User: The target is the phosphatase domain-containing polynucleotide kinase (PNKP) protein from Alistipes, possibly just one domain: MKREEEKRIMVVDIDGTISEVGLRRRRLLEQFPVDWEAFYRDNFDDLPKRDVCSFVQFNARRMEVFFCTSRRESVRDKTQKWLLRNLGMQPRDYTLIMRENSDERPEHIQKLDQFFRETTEEERRRVLFVVEDDKTVARMWHQKGFTCFVVR

The starting binder is this nanobody: DVQLVESGGGLVNPGGSLRLSCAASGRRFRYLAFGWFRQAPGKEREFVVAINWNGKTIDAVSLEGRFTISRDNAKNTVYLQINSLRPEDTAVYYCASTELASLDRENIEAQFDYWGQGTLVTVSS

Structure prediction before any mutation:
Amino acid sequence: MKREEEKRIMVVDIDGTISEVGLRRRRLLEQFPVDWEAFYRDNFDDLPKRDVCSFVQFNARRMEVFFCTSRRESVRDKTQKWLLRNLGMQPRDYTLIMRENSDERPEHIQKLDQFFRETTEEERRRVLFVVEDDKTVARMWHQKGFTCFVVR
Amino acid sequence: DVQLVESGGGLVNPGGSLRLSCAASGRRFRYLAFGWFRQAPGKEREFVVAINWNGKTIDAVSLEGRFTISRDNAKNTVYLQINSLRPEDTAVYYCASTELASLDRENIEAQFDYWGQGTLVTVSS
Repeated sequence: MKREEEKRIMVVDIDGTISEVGLRRRRLLEQFPVDWEAFYRDNFDDLPKRDVCSFVQFNARRMEVFFCTSRRESVRDKTQKWLLRNLGMQPRDYTLIMRENSDERPEHIQKLDQFFRETTEEERRRVLFVVEDDKTVARMWHQKGFTCFVVR
Repeated sequence: DVQLVESGGGLVNPGGSLRLSCAASGRRFRYLAFGWFRQAPGKEREFVVAINWNGKTIDAVSLEGRFTISRDNAKNTVYLQINSLRPEDTAVYYCASTELASLDRENIEAQFDYWGQGTLVTVSS
């Protein structure tokens, strides 16, 4: 592959970054026991955060897009359908990195570990920026040397 | 893009077995689904078997389980094991791939975006 054909990479979180999860998360946290599996499973109808989605769509014209999410692999199909419906992006338009179904670690640990396991040093060098909503996760991206924009 | 290279085709006797290989590159192998298709001379390409990214398989009902797909994520390779070969199995066999996480049996060929060049299997009379 010629070097001039390599695009920079934008890494994008899903839940809370391009999707609205506030009310659904609140309802979850009021349950006992808290059903985290349902939270990461029942996300197909989450509304898009339109401004962030537009930002992603604009940059996708010139950048490779990696979605890096703590959603479990078991909902990969539903997540692809959500991305198509809300961003107009087909699976061939991006890389989707998800939580292994058995991984119960906190998001900021799991997400970074999975990202490093799924990417090469060359790909990580091409990352221009990360888009996140969670300050703890963003701090971990910064500690790994990435530029991370926090969305509110 | 995904590049697919089939190998392992050749001339075999009826009743024999053959294993075809498909090497994939260009996109992450573990996220890809794969399928095998075949085209006999003068016929339309037909579906043989597919395997999803998570290892779940879909078989063409008419092929009586003689065709087994498998994947080796460590080697970025997909295999087609063909058993009890018959002269009517003579065809060019194609490997195909997609990033779709779920495959529907209906209209399955249209769901595949990337195709290899094919490898010829000839079963002697």

Where do they meet?

Expert: All structures and binding outcomes here are computed predictions, with no assay behind them. Numbering runs sequentially along each chain, without an antibody scheme. The binder's CDR1 loop reaches target Tyr94, Thr95, Glu118 and Glu123. CDR2 lies against Glu73 and Arg76, while CDR3 covers a largely helical patch including Asp77, Gln80, Pro91 and Arg92.

User: What happens on changing binder arginine 27 to leucine and serine 102 to threonine?

Expert: Predicted binding is reduced, and no reliable pose emerges. Arg27 in CDR1 originally hydrogen-bonds to target Tyr94's backbone, which leucine's side chain cannot do. Ser102 in CDR3 rests against target Asp77. Either change could be responsible.

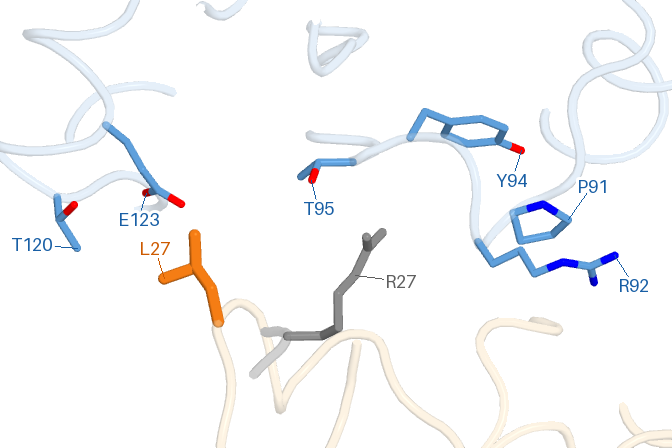
Arginine 27 to leucine, overlaid on the earlier pose near target Tyr94 and Glu123, with the old side chain gray, the new orange and target residues blue. Here and below, any dashes link polar atoms that lie close in one sampled model; a bond that most other predictions lack is treated as absent in the text.

User: And asparagine 52 to leucine with tryptophan 53 to histidine, in CDR2?

Expert: Predicted binding is improved, making this the current lead. Position 52 has no lasting target contact either way. The smaller His53 keeps tryptophan's contact with target Arg76 but loses Glu73. These contacts don't explain the gain.

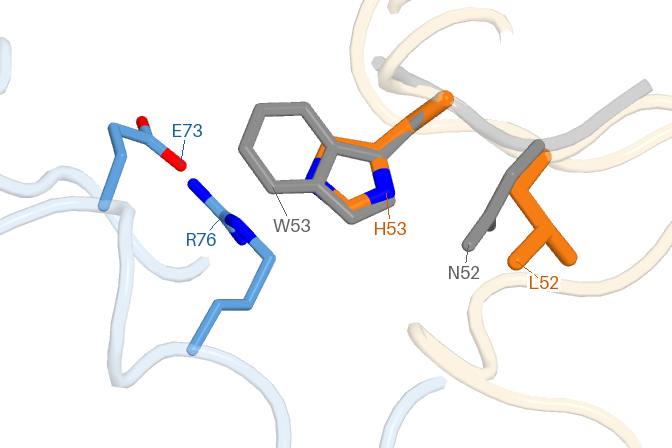
Asparagine 52 to leucine and tryptophan 53 to histidine, with target Glu73 and Arg76.

User: What about arginine 27 to serine, leucine 100 to isoleucine and aspartate 113 to phenylalanine?

Expert: Together they reduce predicted binding. Ser27 loses the bond to target Tyr94. In CDR3, Ile100 still touches target Pro91, but Phe113 merely leans on Arg92 where aspartate forms a salt bridge. Binder Ser102 also loses a hydrogen bond to Asp77. The polar losses plausibly add up.

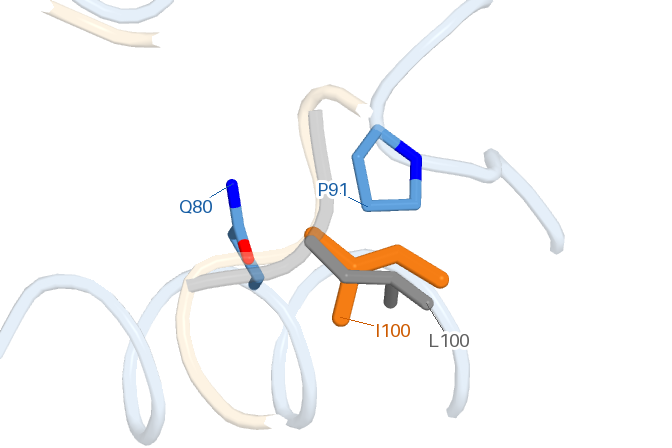
Leucine 100 to isoleucine, with target Gln80 and Pro91.

User: Alanine 101 to proline, in CDR3?

Expert: Predicted binding is sharply reduced, with no trustworthy pose. Ala101 nestles against target Arg76 and Asp77 and hydrogen-bonds to Gln80 through its backbone. Proline lacks a backbone NH and restricts the loop, probably disrupting that close fit.

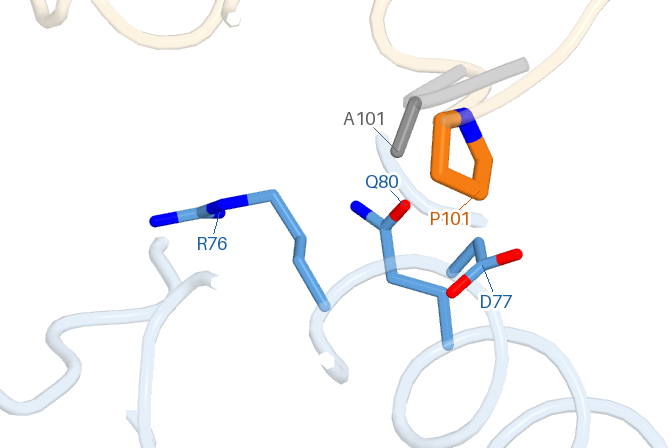
Alanine 101 to proline, with target Arg76, Asp77 and Gln80.

User: How does tyrosine 31 to aspartate fare, in CDR1?

Expert: It greatly reduces predicted binding and leaves the pose uncertain. Tyr31 lies against target Arg76 and hydrogen-bonds to Glu118. Aspartate removes the ring and may be repelled by that glutamate.

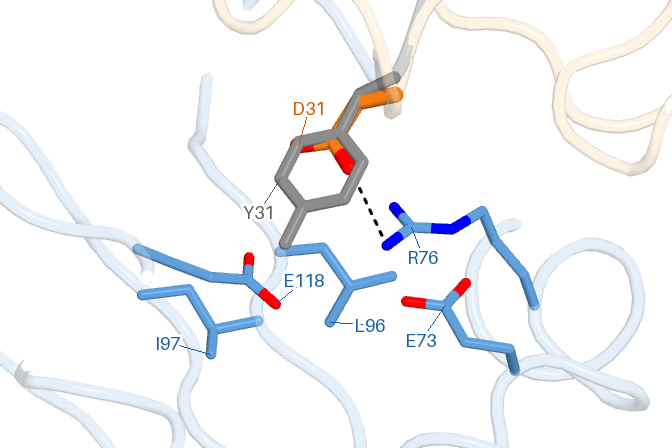
Tyrosine 31 to aspartate, with target Arg76 and Glu118.

User: And leucine 100 to serine?

Expert: Predicted binding is essentially unchanged, so the current lead stays. Leucine rests on target Pro91, whereas serine only grazes Pro91 and Gln80. That hydrophobic contact apparently contributes little.

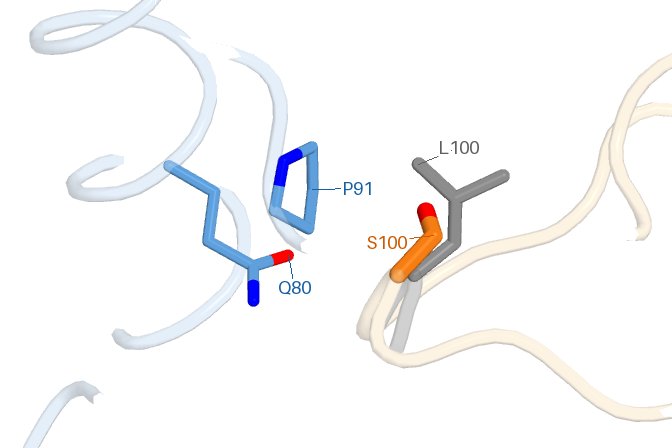
Leucine 100 to serine, with target Gln80 and Pro91.

User: What does tyrosine 31 to glutamate do?

Expert: Predicted binding is strongly reduced, without a dependable pose. Though longer than aspartate, glutamate likewise offers no ring for target Arg76 and cannot ordinarily donate a hydrogen bond to Glu118.

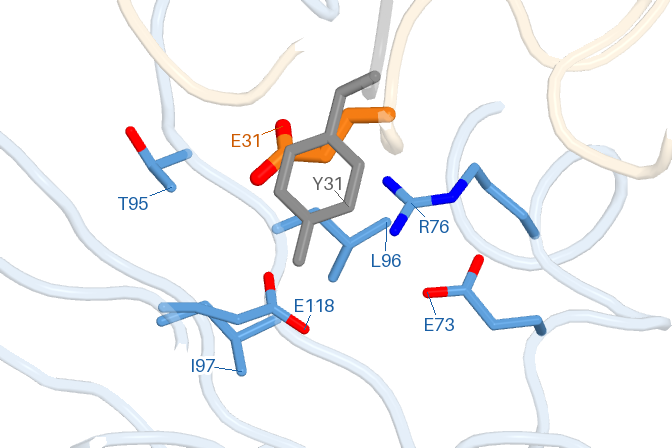
Tyrosine 31 to glutamate, with target Arg76 and Glu118.

User: Arginine 28 to valine with alanine 101 to histidine?

Expert: This variant has much reduced predicted binding and no settled pose. In CDR1, Arg28 lies along target Phe66 and Thr95, hydrogen-bonds to Glu118's backbone and forms a salt bridge with Glu123. Valine lacks that reach and charge, while histidine may crowd Ala101's spot.

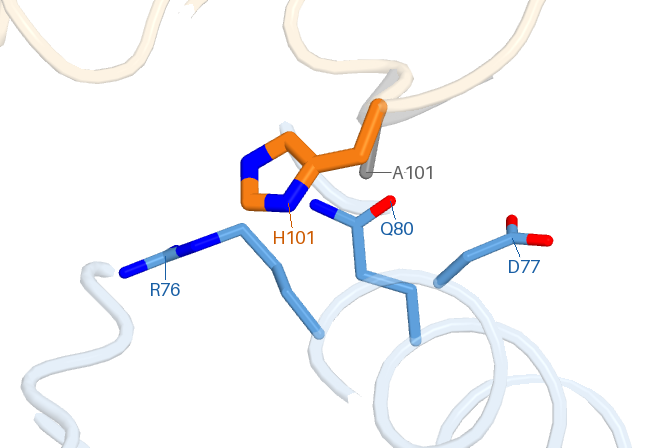
Alanine 101 to histidine, overlaid on the earlier pose with target Arg76, Asp77 and Gln80.

User: What about glutamate 99 to phenylalanine, in CDR3?

Expert: It improves predicted binding and becomes the current lead. Position 99 keeps its backbone bond to target Gln80 and its contact with Pro91, but leaves Arg92. Binder Arg27 gains a hydrogen bond to Arg92's backbone. An aromatic face probably suits proline's ring better than an acid does.

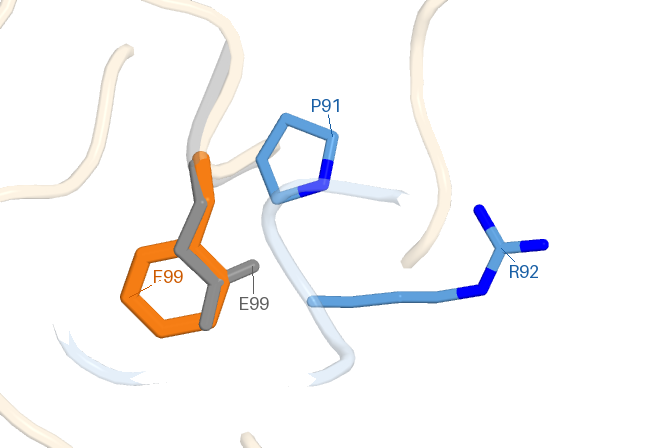
Glutamate 99 to phenylalanine, with target Pro91 and Arg92.

User: And tyrosine 114 to asparagine, at the end of CDR3?

Expert: Predicted binding is reduced. Tyrosine only brushes target Arg92, and asparagine makes no lasting contact. Binder Arg27 trades its bond to Arg92 for a salt bridge with Glu123, so the tyrosine may act indirectly, positioning its neighbors.

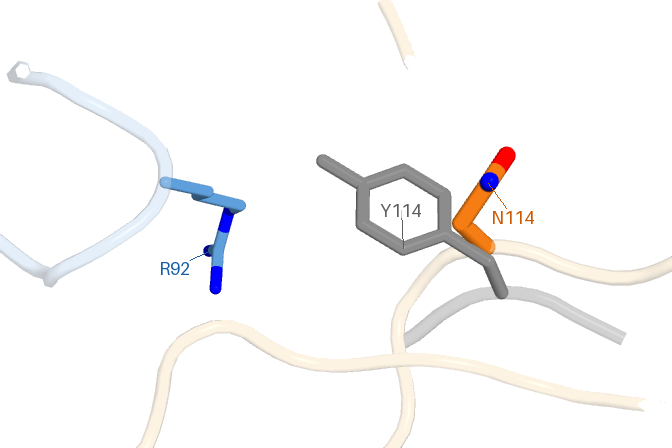
Tyrosine 114 to asparagine, with target Arg92.

User: Phenylalanine 99 to glycine with aspartate 113 to threonine?

Expert: The pair reduces predicted binding substantially. Gly99 retains the backbone bond to target Gln80 but loses Pro91. Thr113 hardly reaches Arg92, so the salt bridge disappears, and binder Arg28 leaves Phe66. Their separate costs are unclear.

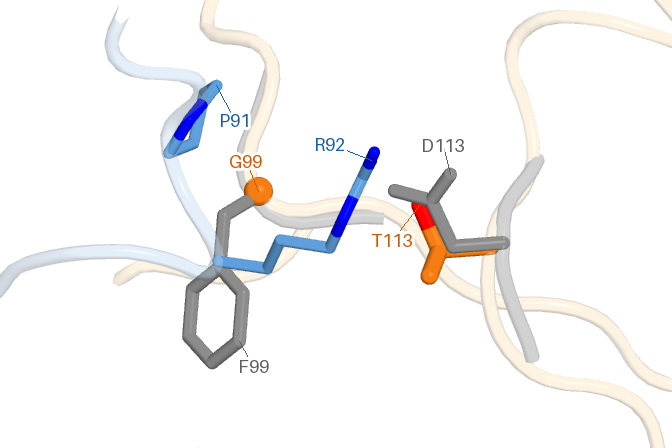
Phenylalanine 99 to glycine and aspartate 113 to threonine, with target Pro91 and Arg92.

User: How about phenylalanine 99 to valine?

Expert: Predicted binding is reduced. Valine keeps target Gln80 and Pro91 and also touches Arg92, while binder Arg27 shifts from Arg92's backbone to Glu123. Hydrophobicity alone seems not to match a broad, flat ring here.

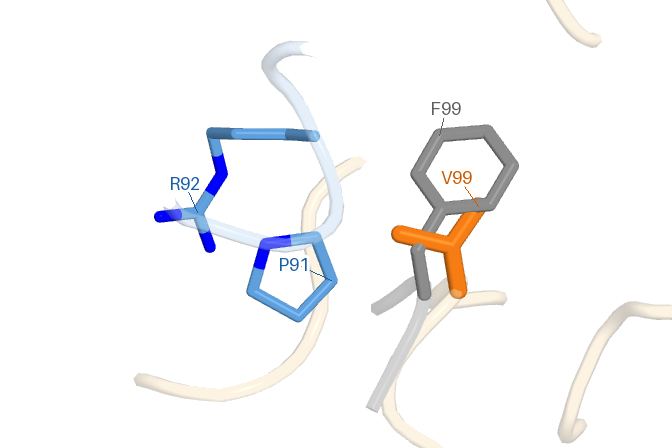
Phenylalanine 99 to valine, with target Pro91 and Arg92.

User: And aspartate 113 to methionine?

Expert: Here predicted binding is heavily reduced. Methionine still touches target Arg92 but cannot form the salt bridge, and binder Arg28 loses Phe66. This single change suggests the charge matters beyond simple contact.

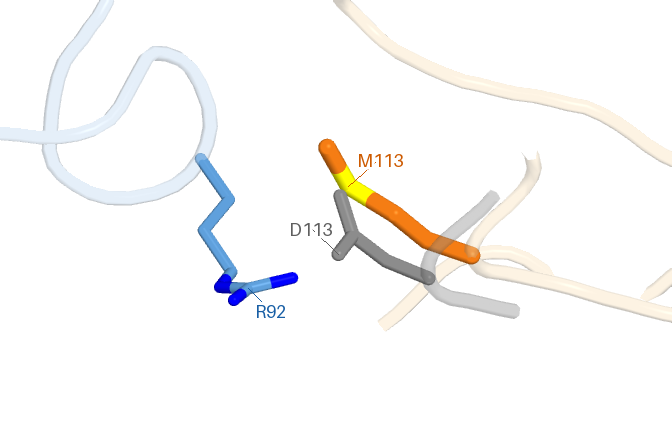
Aspartate 113 to methionine, with target Arg92.

User: What follows from arginine 28 to leucine, arginine 30 to threonine and serine 102 to asparagine?

Expert: Predicted binding is severely reduced, and no convincing pose forms. The CDR1 changes remove the charges that pair with target Glu123 and Glu118, respectively. Asparagine may also disturb Ser102's hydrogen bond to Asp77. None can be singled out.

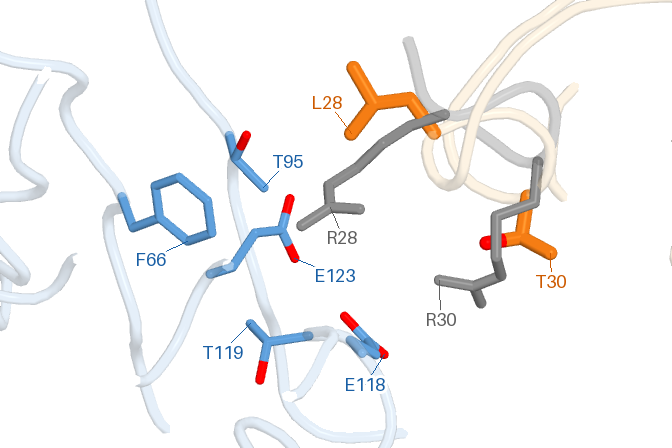
Arginine 28 to leucine and arginine 30 to threonine, with target Phe66, Glu118 and Glu123.

User: Tyrosine 31 to leucine with tyrosine 114 to leucine?

Expert: They reduce predicted binding. Leu31 loses the hydrogen bond to target Glu118 and only skims Arg76 and Leu96, while Leu114 loses touch with Arg92. Binder Arg27 drops its bond to Arg92, and binder Arg30 approaches the similarly charged Arg76. Both replacements may contribute.

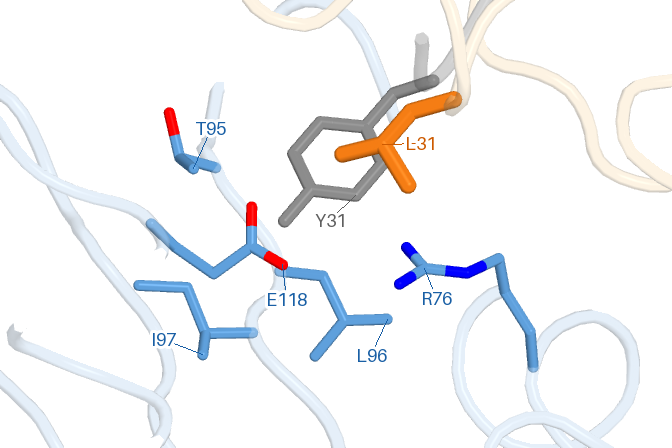
Tyrosine 31 to leucine, with target Arg76, Leu96 and Glu118.

User: And arginine 28 to tyrosine with phenylalanine 99 to glutamine?

Expert: Predicted binding is greatly reduced, with the pose unresolved. Tyrosine cannot reproduce Arg28's salt bridge to target Glu123, and glutamine removes the ring against Pro91. Either loss could matter.

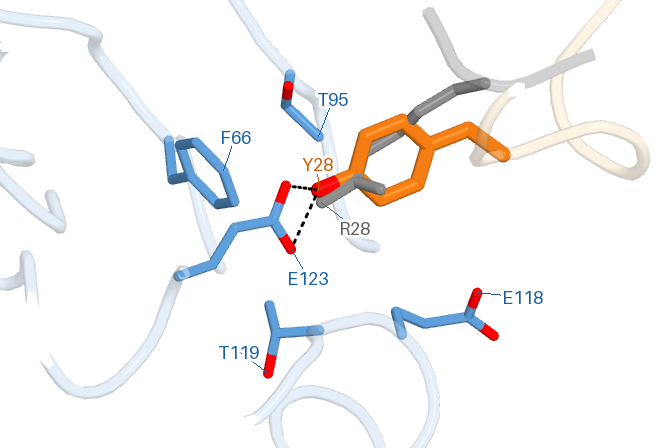
Arginine 28 to tyrosine, with target Phe66, Thr95 and Glu123.

User: What about arginine 27 to lysine, phenylalanine 99 to tyrosine and leucine 100 to lysine?

Expert: Predicted binding is improved, and this variant becomes the current lead. Lys27 exchanges the bond to target Arg92's backbone for salt bridges with Glu122 and Glu123, despite the positive Arg126 nearby. Tyr99 preserves the Gln80 and Pro91 contacts. Lys100 swaps Pro91 for a hydrogen bond to Gln90. The new polar contacts may help, though no change is tested alone.

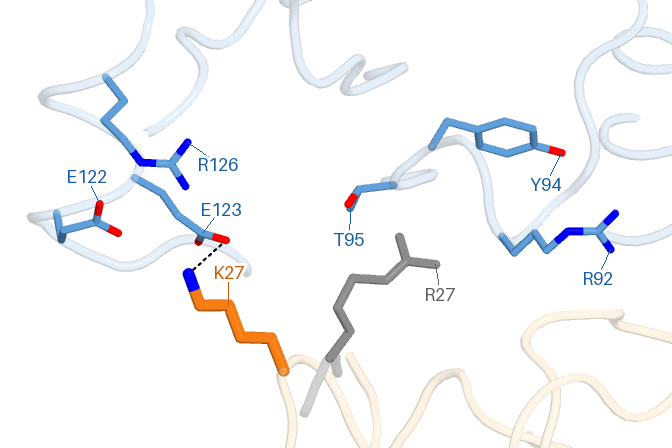
Arginine 27 to lysine, with target Arg92, Glu122, Glu123 and Arg126.

User: Tyrosine 31 to glutamine with alanine 101 to leucine?

Expert: These reduce predicted binding by a wide margin, leaving no credible pose. Glutamine can hydrogen-bond but lacks the ring that lies on target Arg76. Leucine may be too bulky beside Arg76 and Asp77.

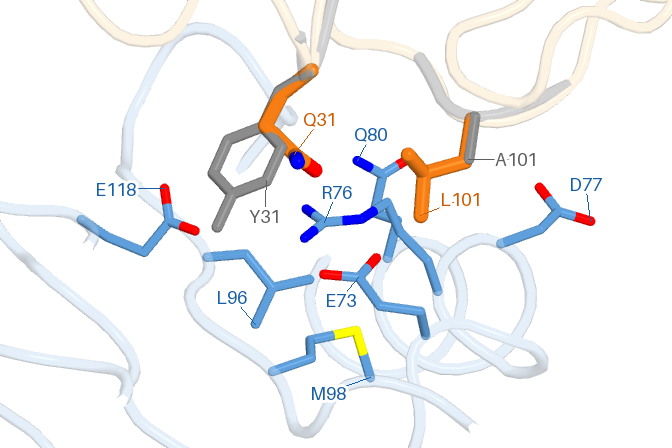
Tyrosine 31 to glutamine and alanine 101 to leucine, overlaid on the earlier pose with target Arg76, Asp77 and Glu118.

User: Which design is best overall?

Expert: The one carrying Lys27, Leu52, His53, Tyr99 and Lys100. Its predicted binding is greatly improved over the start, with a confidently modelled interface: DVQLVESGGGLVNPGGSLRLSCAASGKRFRYLAFGWFRQAPGKEREFVVAILHNGKTIDAVSLEGRFTISRDNAKNTVYLQINSLRPEDTAVYYCASTYKASLDRENIEAQFDYWGQGTLVTVSS

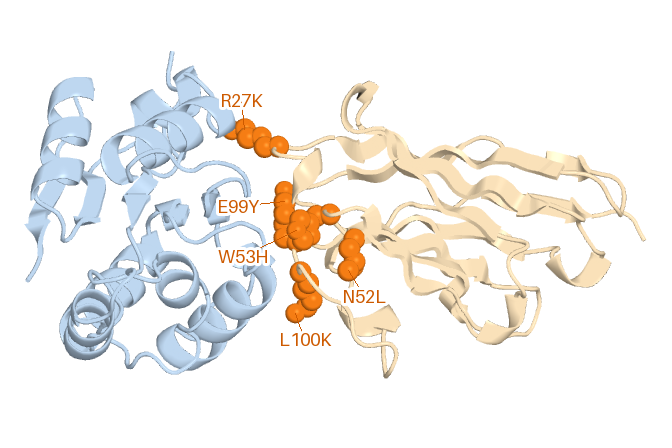
The final complex, with the target pale blue, the binder pale orange and side chains that differ from the start as orange spheres.

User: So what does this target want from a binder?

Expert: The predictions favor positive CDR1 side chains facing the target's glutamates: Lys27 at Glu122 and Glu123, Arg28 at Glu123, and Arg30 at Glu100 and Glu118. Binder Tyr31 supplies a ring for target Arg76 and a hydrogen-bond donor for Glu118, with His53 also against Arg76.

In CDR3, they favor an aromatic at 99 against target Pro91, a small Ala101 with its backbone bonded to Gln80, Ser102 at Asp77, and a negative Asp113 opposite Arg92. Tyr114 seems worth keeping, while position 100 tolerates polar side chains.

They argue against acids at 31, proline at 101 and an uncharged residue at 113. Bulk at 101 and losing Arg28 also look unfavorable, although those appear only alongside other changes.